Tuning a minibinder against a helix-turn-helix regulator

A proline sits on one helix of the target, its ring offering a small nonpolar surface in a site otherwise rich in arginines and polar side chains. The target is a helix-turn-helix transcriptional regulator from Actinomycetota, and the design facing it was an 80-residue minibinder. Nothing here was measured: the structures and the effects of mutations are all computed predictions.

The target: MGKTVGDLGGYLRDQRRQAELSLRQLADLTGVSNPYLSQIERGLRRPSAEVLQQIAKALRISAESVYVQAGLLDPDDSLGGGGVEAAIAADPRLDEGQRRALLEIYRSFVGATAHAADTTDATDPTDIPGQDTHA

The starting binder: PRRRRYTRAERRRMGLEVTREAAEFFRNGGEGGVEEAERIFDRMNEYDDQVDEEEERNDPIVRLFKRQYARMMEYLLARQ

Structure prediction before any mutation:
């Protein structure tokens, strides 16, 4: 399968192959079905954060690296606000309850949930971050 | 002992064999059902892991394989 920009599936496949695991073996380790993992690797299905964490654990790679490839955490997003939720979702040191609590607190401090996609390059509110009309 | 890398000749044989097996599975109306499909799919994934980037872009055997692979993946997903 070919690579595309932001190719999470291709990245995961490469990491699996480097770990010398068959697709069947990774399916067994993560508890998801063989064809479901195939869809993920081919970019036909976007996995949940939980599935991504299980894959990262099985492959012994950081969840952060996986979330950067998934577009949930920009490599340069140490300064961005939208990446904070992705970073919380991806942190392997957090359990599910801690993750939910941190997300709730973060959303409370930054205002409405509609601001989760805002860029943080210090532009005023008239620069709508979700407007990619000229992408 | 880890998995061995296959030679190009071995990969071509694998690709033709597994592609034919998948095509025949569908031609026979899916005889053997999900269990047979999963066995074939495991072999298809073994071949897919061996294919290099040049073969993936340029080899007509790989193009035929990908068509059957998509069919098999959809077959299995529909029957989960």
């Amino acid at each position: 399968m070919g690579k595309t920009v932001g190719d999470l599936g291709g990245y995961l496949r490469d990491q699996r192959r480097q770990a010398e695991l068959s697709l069947r073996q990774l399916a067994d380790l993560t508890g998801v079905s063989n064809p479901y993992l195939s869809q993920i690797e081919r970019g036909l299905r976007r996995p949940s954060a939980e599935v991504l964490q299980q894959i990262a654990k099985a492959l012994r790679i950081s969840a952060e690296s996986v979330y950067v490839q998934a577009g949930l955490l920009d490599p340069d997003d140490s300064l961005g606000g939208g990446g904070v939720e992705a970073a919380i979702a991806a942190d392997p040191r957090l359990d599910e309850g801690q993750r939910r609590a941190l997300l709730e607190i973060y959303r409370s401090f930054v205002g409405a949930t509609a601001h989760a996609a805002d860029t943080t390059d210090a532009t005023d509110p008239t620069d709508i971050p979700g407007q990619d009309t000229h992408a | 002992p880890r998995r061995r890398r296959y030679t190009r000749a071995e990969r071509r044989r694998m690709g033709l064999e597994v592609t034919r097996e998948a095509a025949e599975f569908f031609r026979n109306g899916g005889e053997g059902g999900v269990e047979e499909a999963e066995r074939i799919f495991d072999r298809m994934n073994e071949y897919d892991d061996q294919v290099d980037e040049e073969e993936e872009r340029n080899d007509p055997i790989v193009r035929l394989f990908k068509r059957q692979y998509a069919r098999m993946m959809e077959y299995l997903l529909a029957r989960q």

The binder's Phe41, Met73, Leu76 and Leu77 surrounded that proline, Pro35, while aspartates on its second helix paired with target arginines. Each mutant was built on the baseline, the best design so far, and compared with it.

The first mutant was Asp42Gln + Leu77Asn. Asp42 had made a salt bridge to target Arg24 and a hydrogen bond to Asn34, and Leu77 had rested on target Pro35 and Gln39. The pair yielded a far looser predicted binder, with no reliable placement on the target. Losing the charge, the nonpolar packing or both could have been responsible.

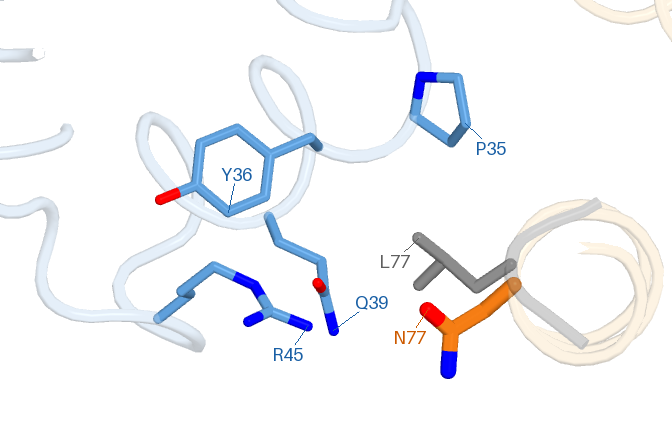
Leu77Asn, laid onto the earlier pose, with the old side chain gray, the new one orange, and target Pro35, Tyr36, Gln39 and Arg45 blue. Dashes in these pictures mark polar contacts in a single prediction; the description keeps to bonds found in a majority of the models.

Arg2Pro + Asp48Ala changed a loop residue with no lasting target contact and an aspartate paired with target Arg13 and Arg42. The change seemed to do nothing to predicted binding and was not kept. Ala48 retained a backbone hydrogen bond to Arg13, and Pro2 grazed target Glu20. The Asp48 salt bridges were apparently dispensable.

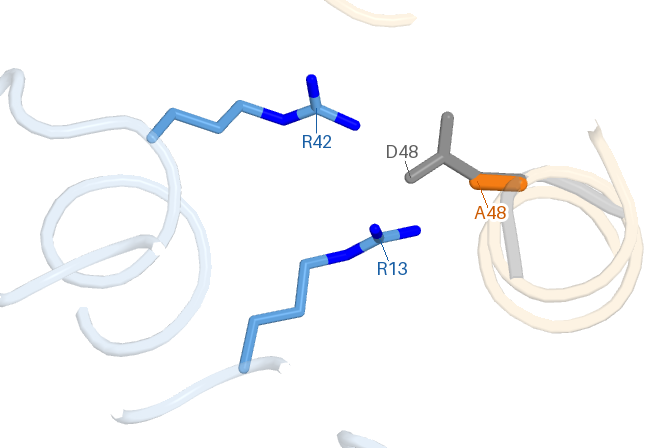
Asp48Ala beside target Arg13 and Arg42, with the old binder laid onto the new pose.

Asn45Met + Leu77Glu replaced residues lying against target Leu23 and against Pro35 and Gln39, respectively. The modelled interface was plausibly far less stable, and no dependable arrangement emerged. A carboxylate is a poor partner for a proline ring, though the methionine may also have contributed.

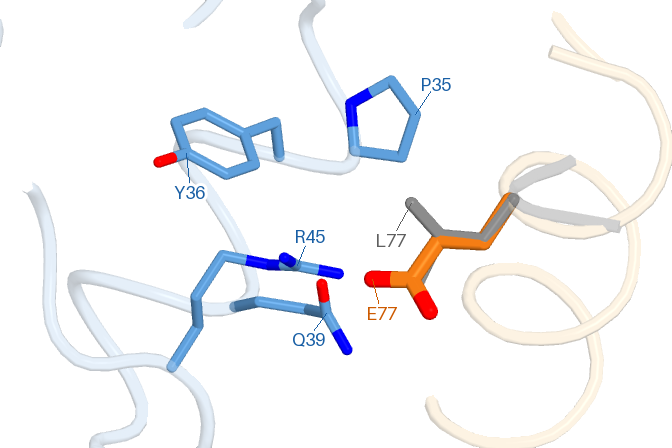
Leu77Glu, laid onto the earlier pose, near target Pro35, Tyr36, Gln39 and Arg45.

In Phe41Ile + Val51Arg, the phenylalanine had covered target Asn34, Pro35 and Ser38, while the loop valine had no regular partner. This mutant was predicted to bind far less avidly than the baseline, and its position was uncertain. Branched isoleucine may have been unable to replace a broad, flat ring, but the added arginine could also have been unwelcome at such a positive site.

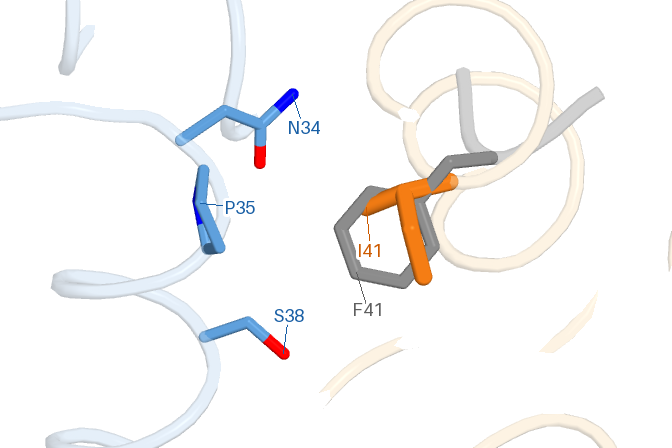
Phe41Ile with target Asn34, Pro35 and Ser38.

Val51Leu + Ala70Asp altered that loop position and one on the binder's fourth helix, neither in steady contact with the target. Introducing them raised predicted affinity, and the mutant became the baseline. Asp70 formed a salt bridge with target Arg42, while Leu51 only brushed target Arg17. The new charge pair looked the likelier cause, although the two mutations arrived together.

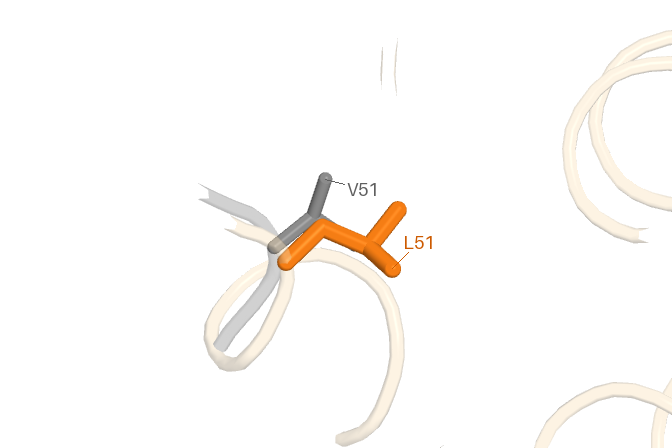
Val51Leu, with no target residue near enough to draw.

Phe65Trp + Arg67Glu changed two fourth-helix residues that did not engage the target. They yielded a tighter predicted binder and were carried forward. Neither new side chain engaged the target either, so the contacts did not explain the gain.

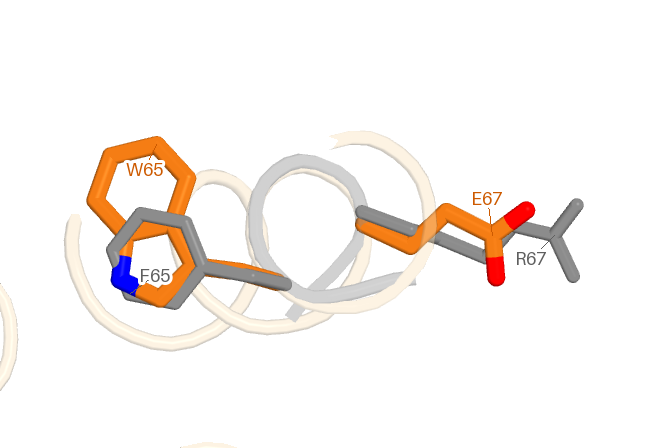
Phe65Trp + Arg67Glu, with no target residue near enough to draw.

Asn45Gln lengthened the second-helix amide lying against target Leu23 by one carbon. The change seemed to help predicted binding and joined the baseline. Gln45 kept the Leu23 contact and added a hydrogen bond to target Asn34, probably thanks to its longer reach. Elsewhere, binder Gln80 regained a starting hydrogen bond to target Ser33, binder Phe41 left target Ser38, and binder Lys66 came near the like charge of target Arg42.

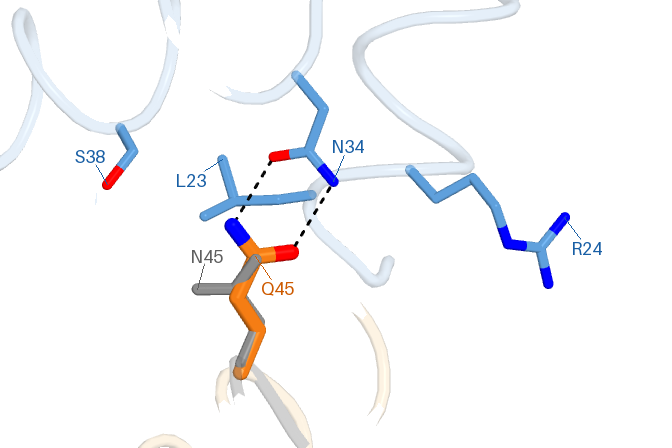
Asn45Gln among target Leu23, Arg24, Asn34 and Ser38.

Arg2His + Gln45Tyr replaced that glutamine along with binder Arg2, which by now formed a salt bridge with target Glu20. The computed interface was plausibly much less stable. His2 let go of Glu20. Tyr45 spread across target Arg16, Leu23, Ser38 and Glu41, hydrogen bonding to Glu41 instead of Asn34. The broader contact apparently did not make up for the interactions lost.

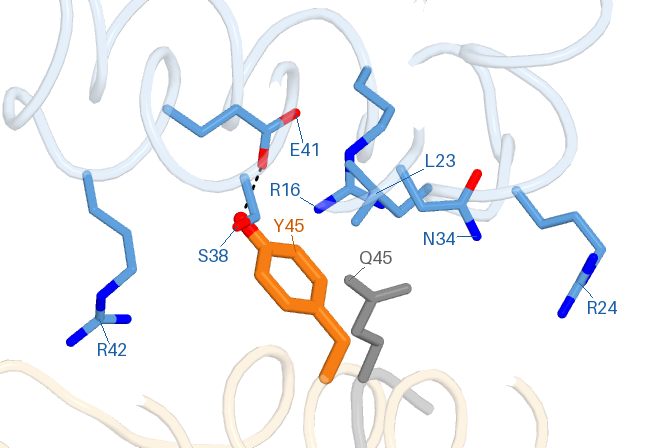
Gln45Tyr among target Arg16, Leu23, Asn34, Ser38 and Glu41.

Arg4Met + Gln45Arg changed a loop residue with no target partner and, again, the glutamine touching target Leu23 and Asn34. The mutant was expected to bind far less avidly and could not be placed reliably. An arginine so near target Arg16 and Arg24 may have been repelled.

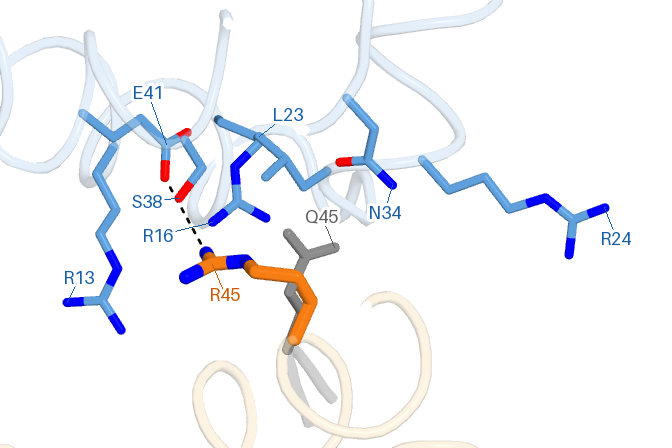
Gln45Arg among target Arg13, Arg16, Leu23, Arg24 and Asn34.

Arg2Gly + Asp49Tyr replaced the partner of target Glu20 and an aspartate that bridged to target Arg13 and Arg16, with packing and a backbone hydrogen bond at Arg17. Introducing them sharply lowered predicted affinity. Gly2 made no lasting contact, Tyr49 lay only against Glu20, and binder Asp42 lost its bond to target Asn34. The arginine cluster probably suited a compact acid better than a neutral ring.

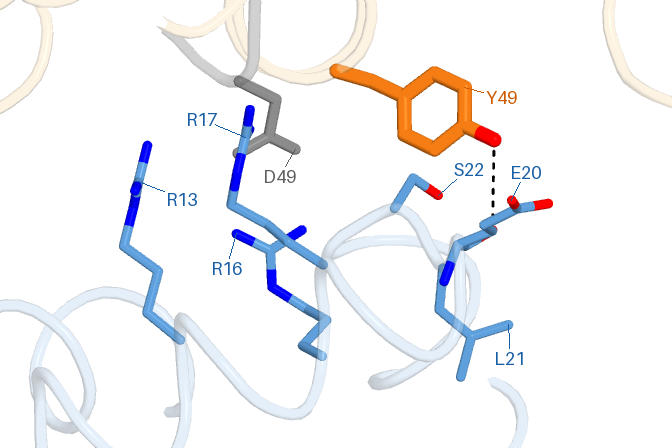
Asp49Tyr near target Arg13, Arg16, Arg17 and Glu20.

Phe41Glu + Gln80Arg changed the ring on target Asn34 and Pro35 and the terminal residue bonded to target Ser33. This yielded a far looser predicted binder with no trustworthy binding geometry. Putting a charge against the proline was a plausible cause, though Arg80 could have shared the blame.

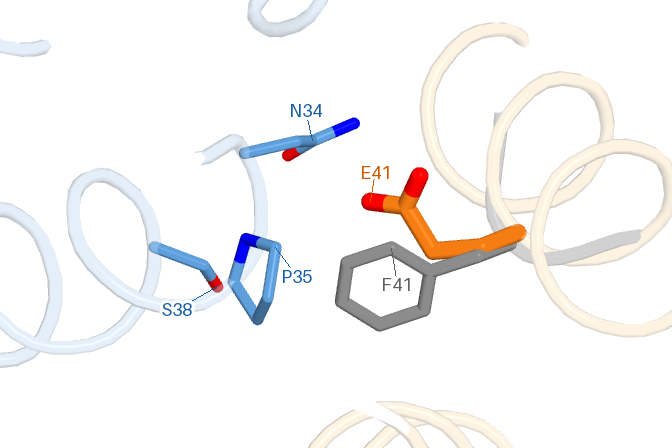
Phe41Glu, laid onto the earlier pose, with target Asn34, Pro35 and Ser38.

Gln45Ser + Arg57Leu shortened the side chain on target Leu23 and Asn34 and changed a third-helix residue with no target partner. The change seemed to hurt predicted binding badly. Yet Ser45 kept both interactions and Leu57 made none, so the contacts left the result unexplained.

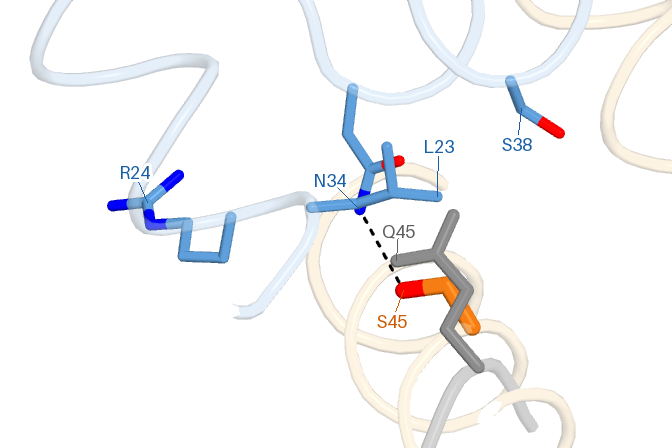
Gln45Ser among target Leu23, Arg24, Asn34 and Ser38.

Arg4Val + Asp49Ser altered an unengaged loop residue and the aspartate facing target Arg13, Arg16 and Arg17. The modelled interface was plausibly far less stable. Ser49 kept only the backbone bond to Arg17, and binder Asp48 lost its backbone bond to Arg13. With small and large replacements both faring poorly, the missing negative charge was the likely common cause.

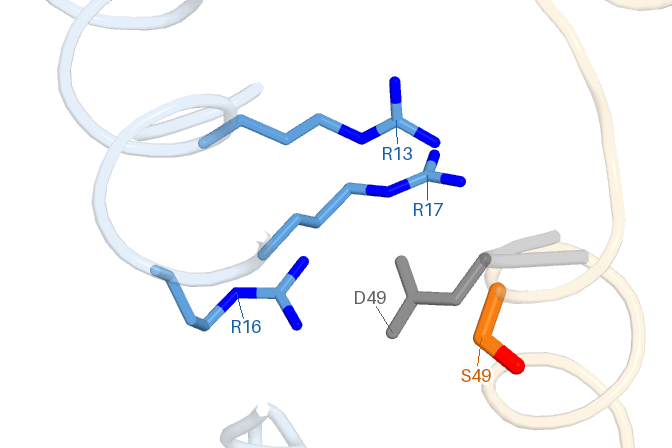
Asp49Ser with target Arg13, Arg16 and Arg17.

Phe41Met + Gln80Phe revisited the ring on target Asn34 and Pro35 and the partner of target Ser33. The mutant was predicted to bind much less avidly. Met41 merely skimmed Asn34, while Phe80 lay against Ser33 and Pro35 without the hydrogen bond. A ring at the chain's end apparently could not make up for those losses.

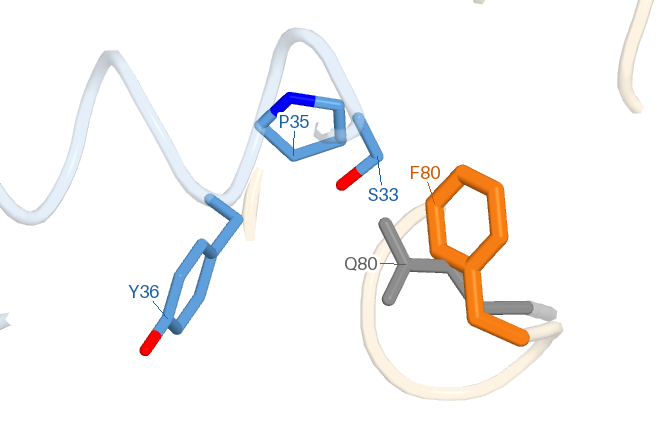
Gln80Phe with target Ser33, Pro35 and Tyr36.

Gln45Asp + Arg57Glu placed acids at the position touching target Leu23 and Asn34 and at the unengaged third-helix site. Introducing them greatly lowered computed affinity. Asp45 still met Leu23 but lost the Asn34 bond, and Glu57 found no partner. Extra negative charge was apparently not enough, even against an arginine-rich site.

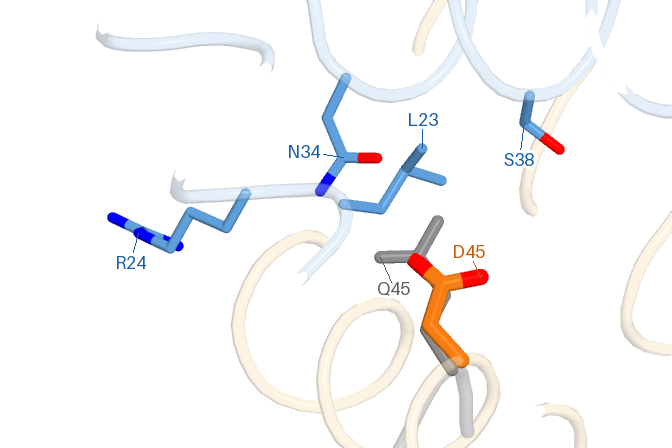
Gln45Asp among target Leu23, Arg24, Asn34 and Ser38.

Lys66Trp + Leu76Phe replaced the lysine near target Arg42 and a leucine on target Pro35. The pair yielded a much looser predicted binder. Both rings settled against those same partners, but binder Leu77 lost target Pro35 and Gln39, and binder Gln45 switched its hydrogen bond from target Asn34 to Ser38. The added bulk may have shifted the fit.

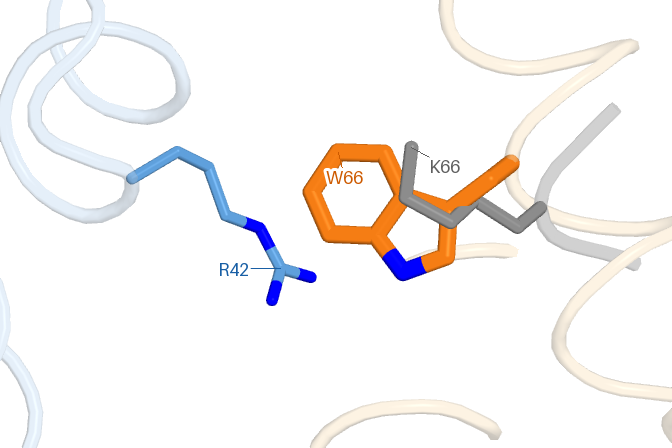
Lys66Trp beside target Arg42.

Tyr69Asn changed a fourth-helix residue that hydrogen bonded to target Ser38 and leaned on Arg42. It seemed to hurt predicted binding severely. Asn69 scarcely reached Arg42 and made no bond to Ser38, and binder Gln45 lost its bond to target Asn34. Tyrosine probably worked by spanning the gap, offering a ring to the arginine and a hydroxyl to the serine.

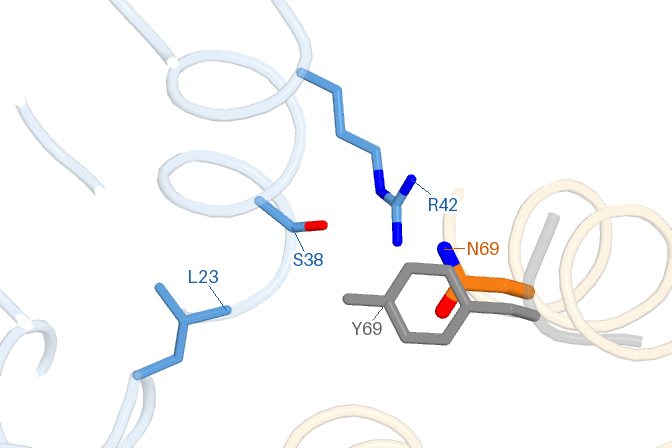
Tyr69Asn with target Leu23, Ser38 and Arg42.

Gln45Tyr + Lys66Tyr replaced the glutamine on target Leu23 and Asn34 and the lysine beside target Arg42. The predicted interface was plausibly far less stable. Tyr66 hydrogen bonded to Arg42, while Tyr45 touched Leu23 and Ser38 and again traded Asn34 for target Glu41. Two poor results with different companions suggested that tyrosine fitted position 45 badly.

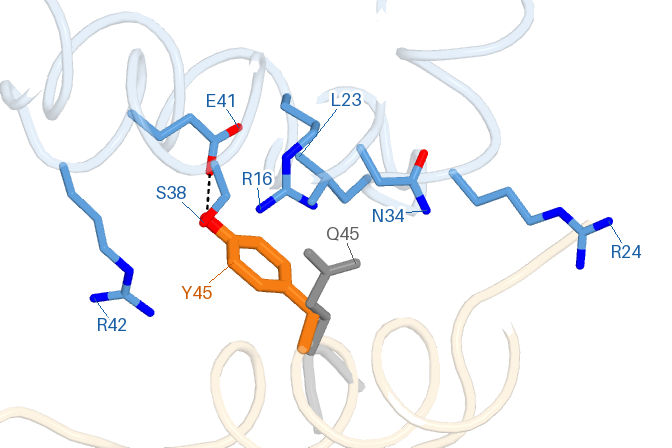
Gln45Tyr among target Leu23, Asn34, Ser38, Glu41 and Arg42.

Pro1Lys + Leu51Val changed the binder's unengaged first residue and the leucine brushing target Arg17. The mutant was expected to bind about as well as the baseline, which stayed in place. Neither new residue held a contact, and binder Glu56 lost a salt bridge to target Arg13. That valine could return so cheaply pointed to Asp70 as the likelier source of the earlier gain.

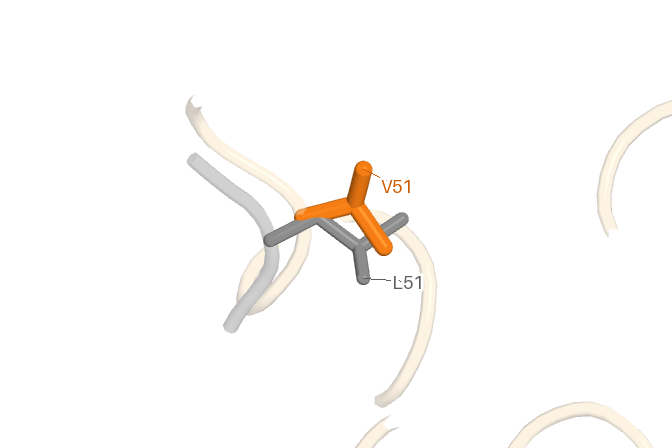
Leu51Val, with no target residue near enough to draw.

The best design overall carried Asn45Gln + Val51Leu + Phe65Trp + Arg67Glu + Ala70Asp. It was predicted to bind far better than the start, with a confidently modelled interface.

Its sequence: PRRRRYTRAERRRMGLEVTREAAEFFRNGGEGGVEEAERIFDRMQEYDDQLDEEEERNDPIVRLWKEQYDRMMEYLLARQ

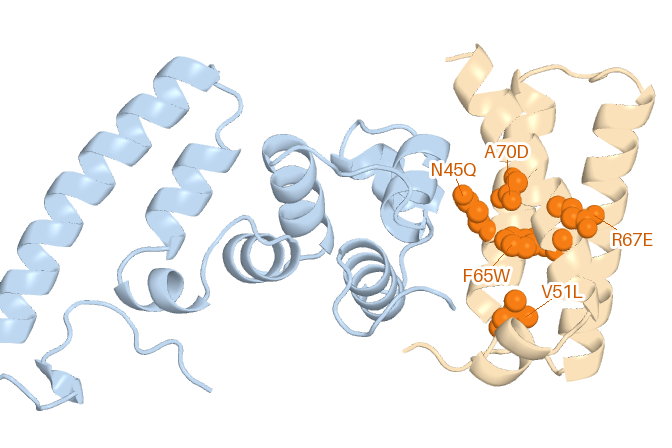
The final complex, with the target pale blue, the binder pale orange, and side chains that differ from the start as orange spheres.

The predictions favored a binder that surrounds target Pro35 with nonpolar side chains, an aromatic Phe41 and leucines at 76 and 77, with Met73 against target Gln39. They also favored acids placed at particular target arginines: Asp49 at Arg13 and Arg16, Asp42 at Arg24, and Asp70 at Arg42. The clearest evidence, from single mutations, supported glutamine at binder position 45, reaching target Leu23 and Asn34, and tyrosine at 69, spanning target Ser38 and Arg42. Binder Trp65 and Glu67 were favored as a pair without direct contacts, while positions 48 and 51 tolerated alanine and valine, respectively.

The things to avoid came mostly from double mutants and are less certain individually. The predictions disfavored polar or charged residues against the proline, nonaromatic replacements for Phe41, neutral residues at binder position 49, extra bulk at 66 and 76 together, and every replacement tried for Gln45, even those that touched more of the target.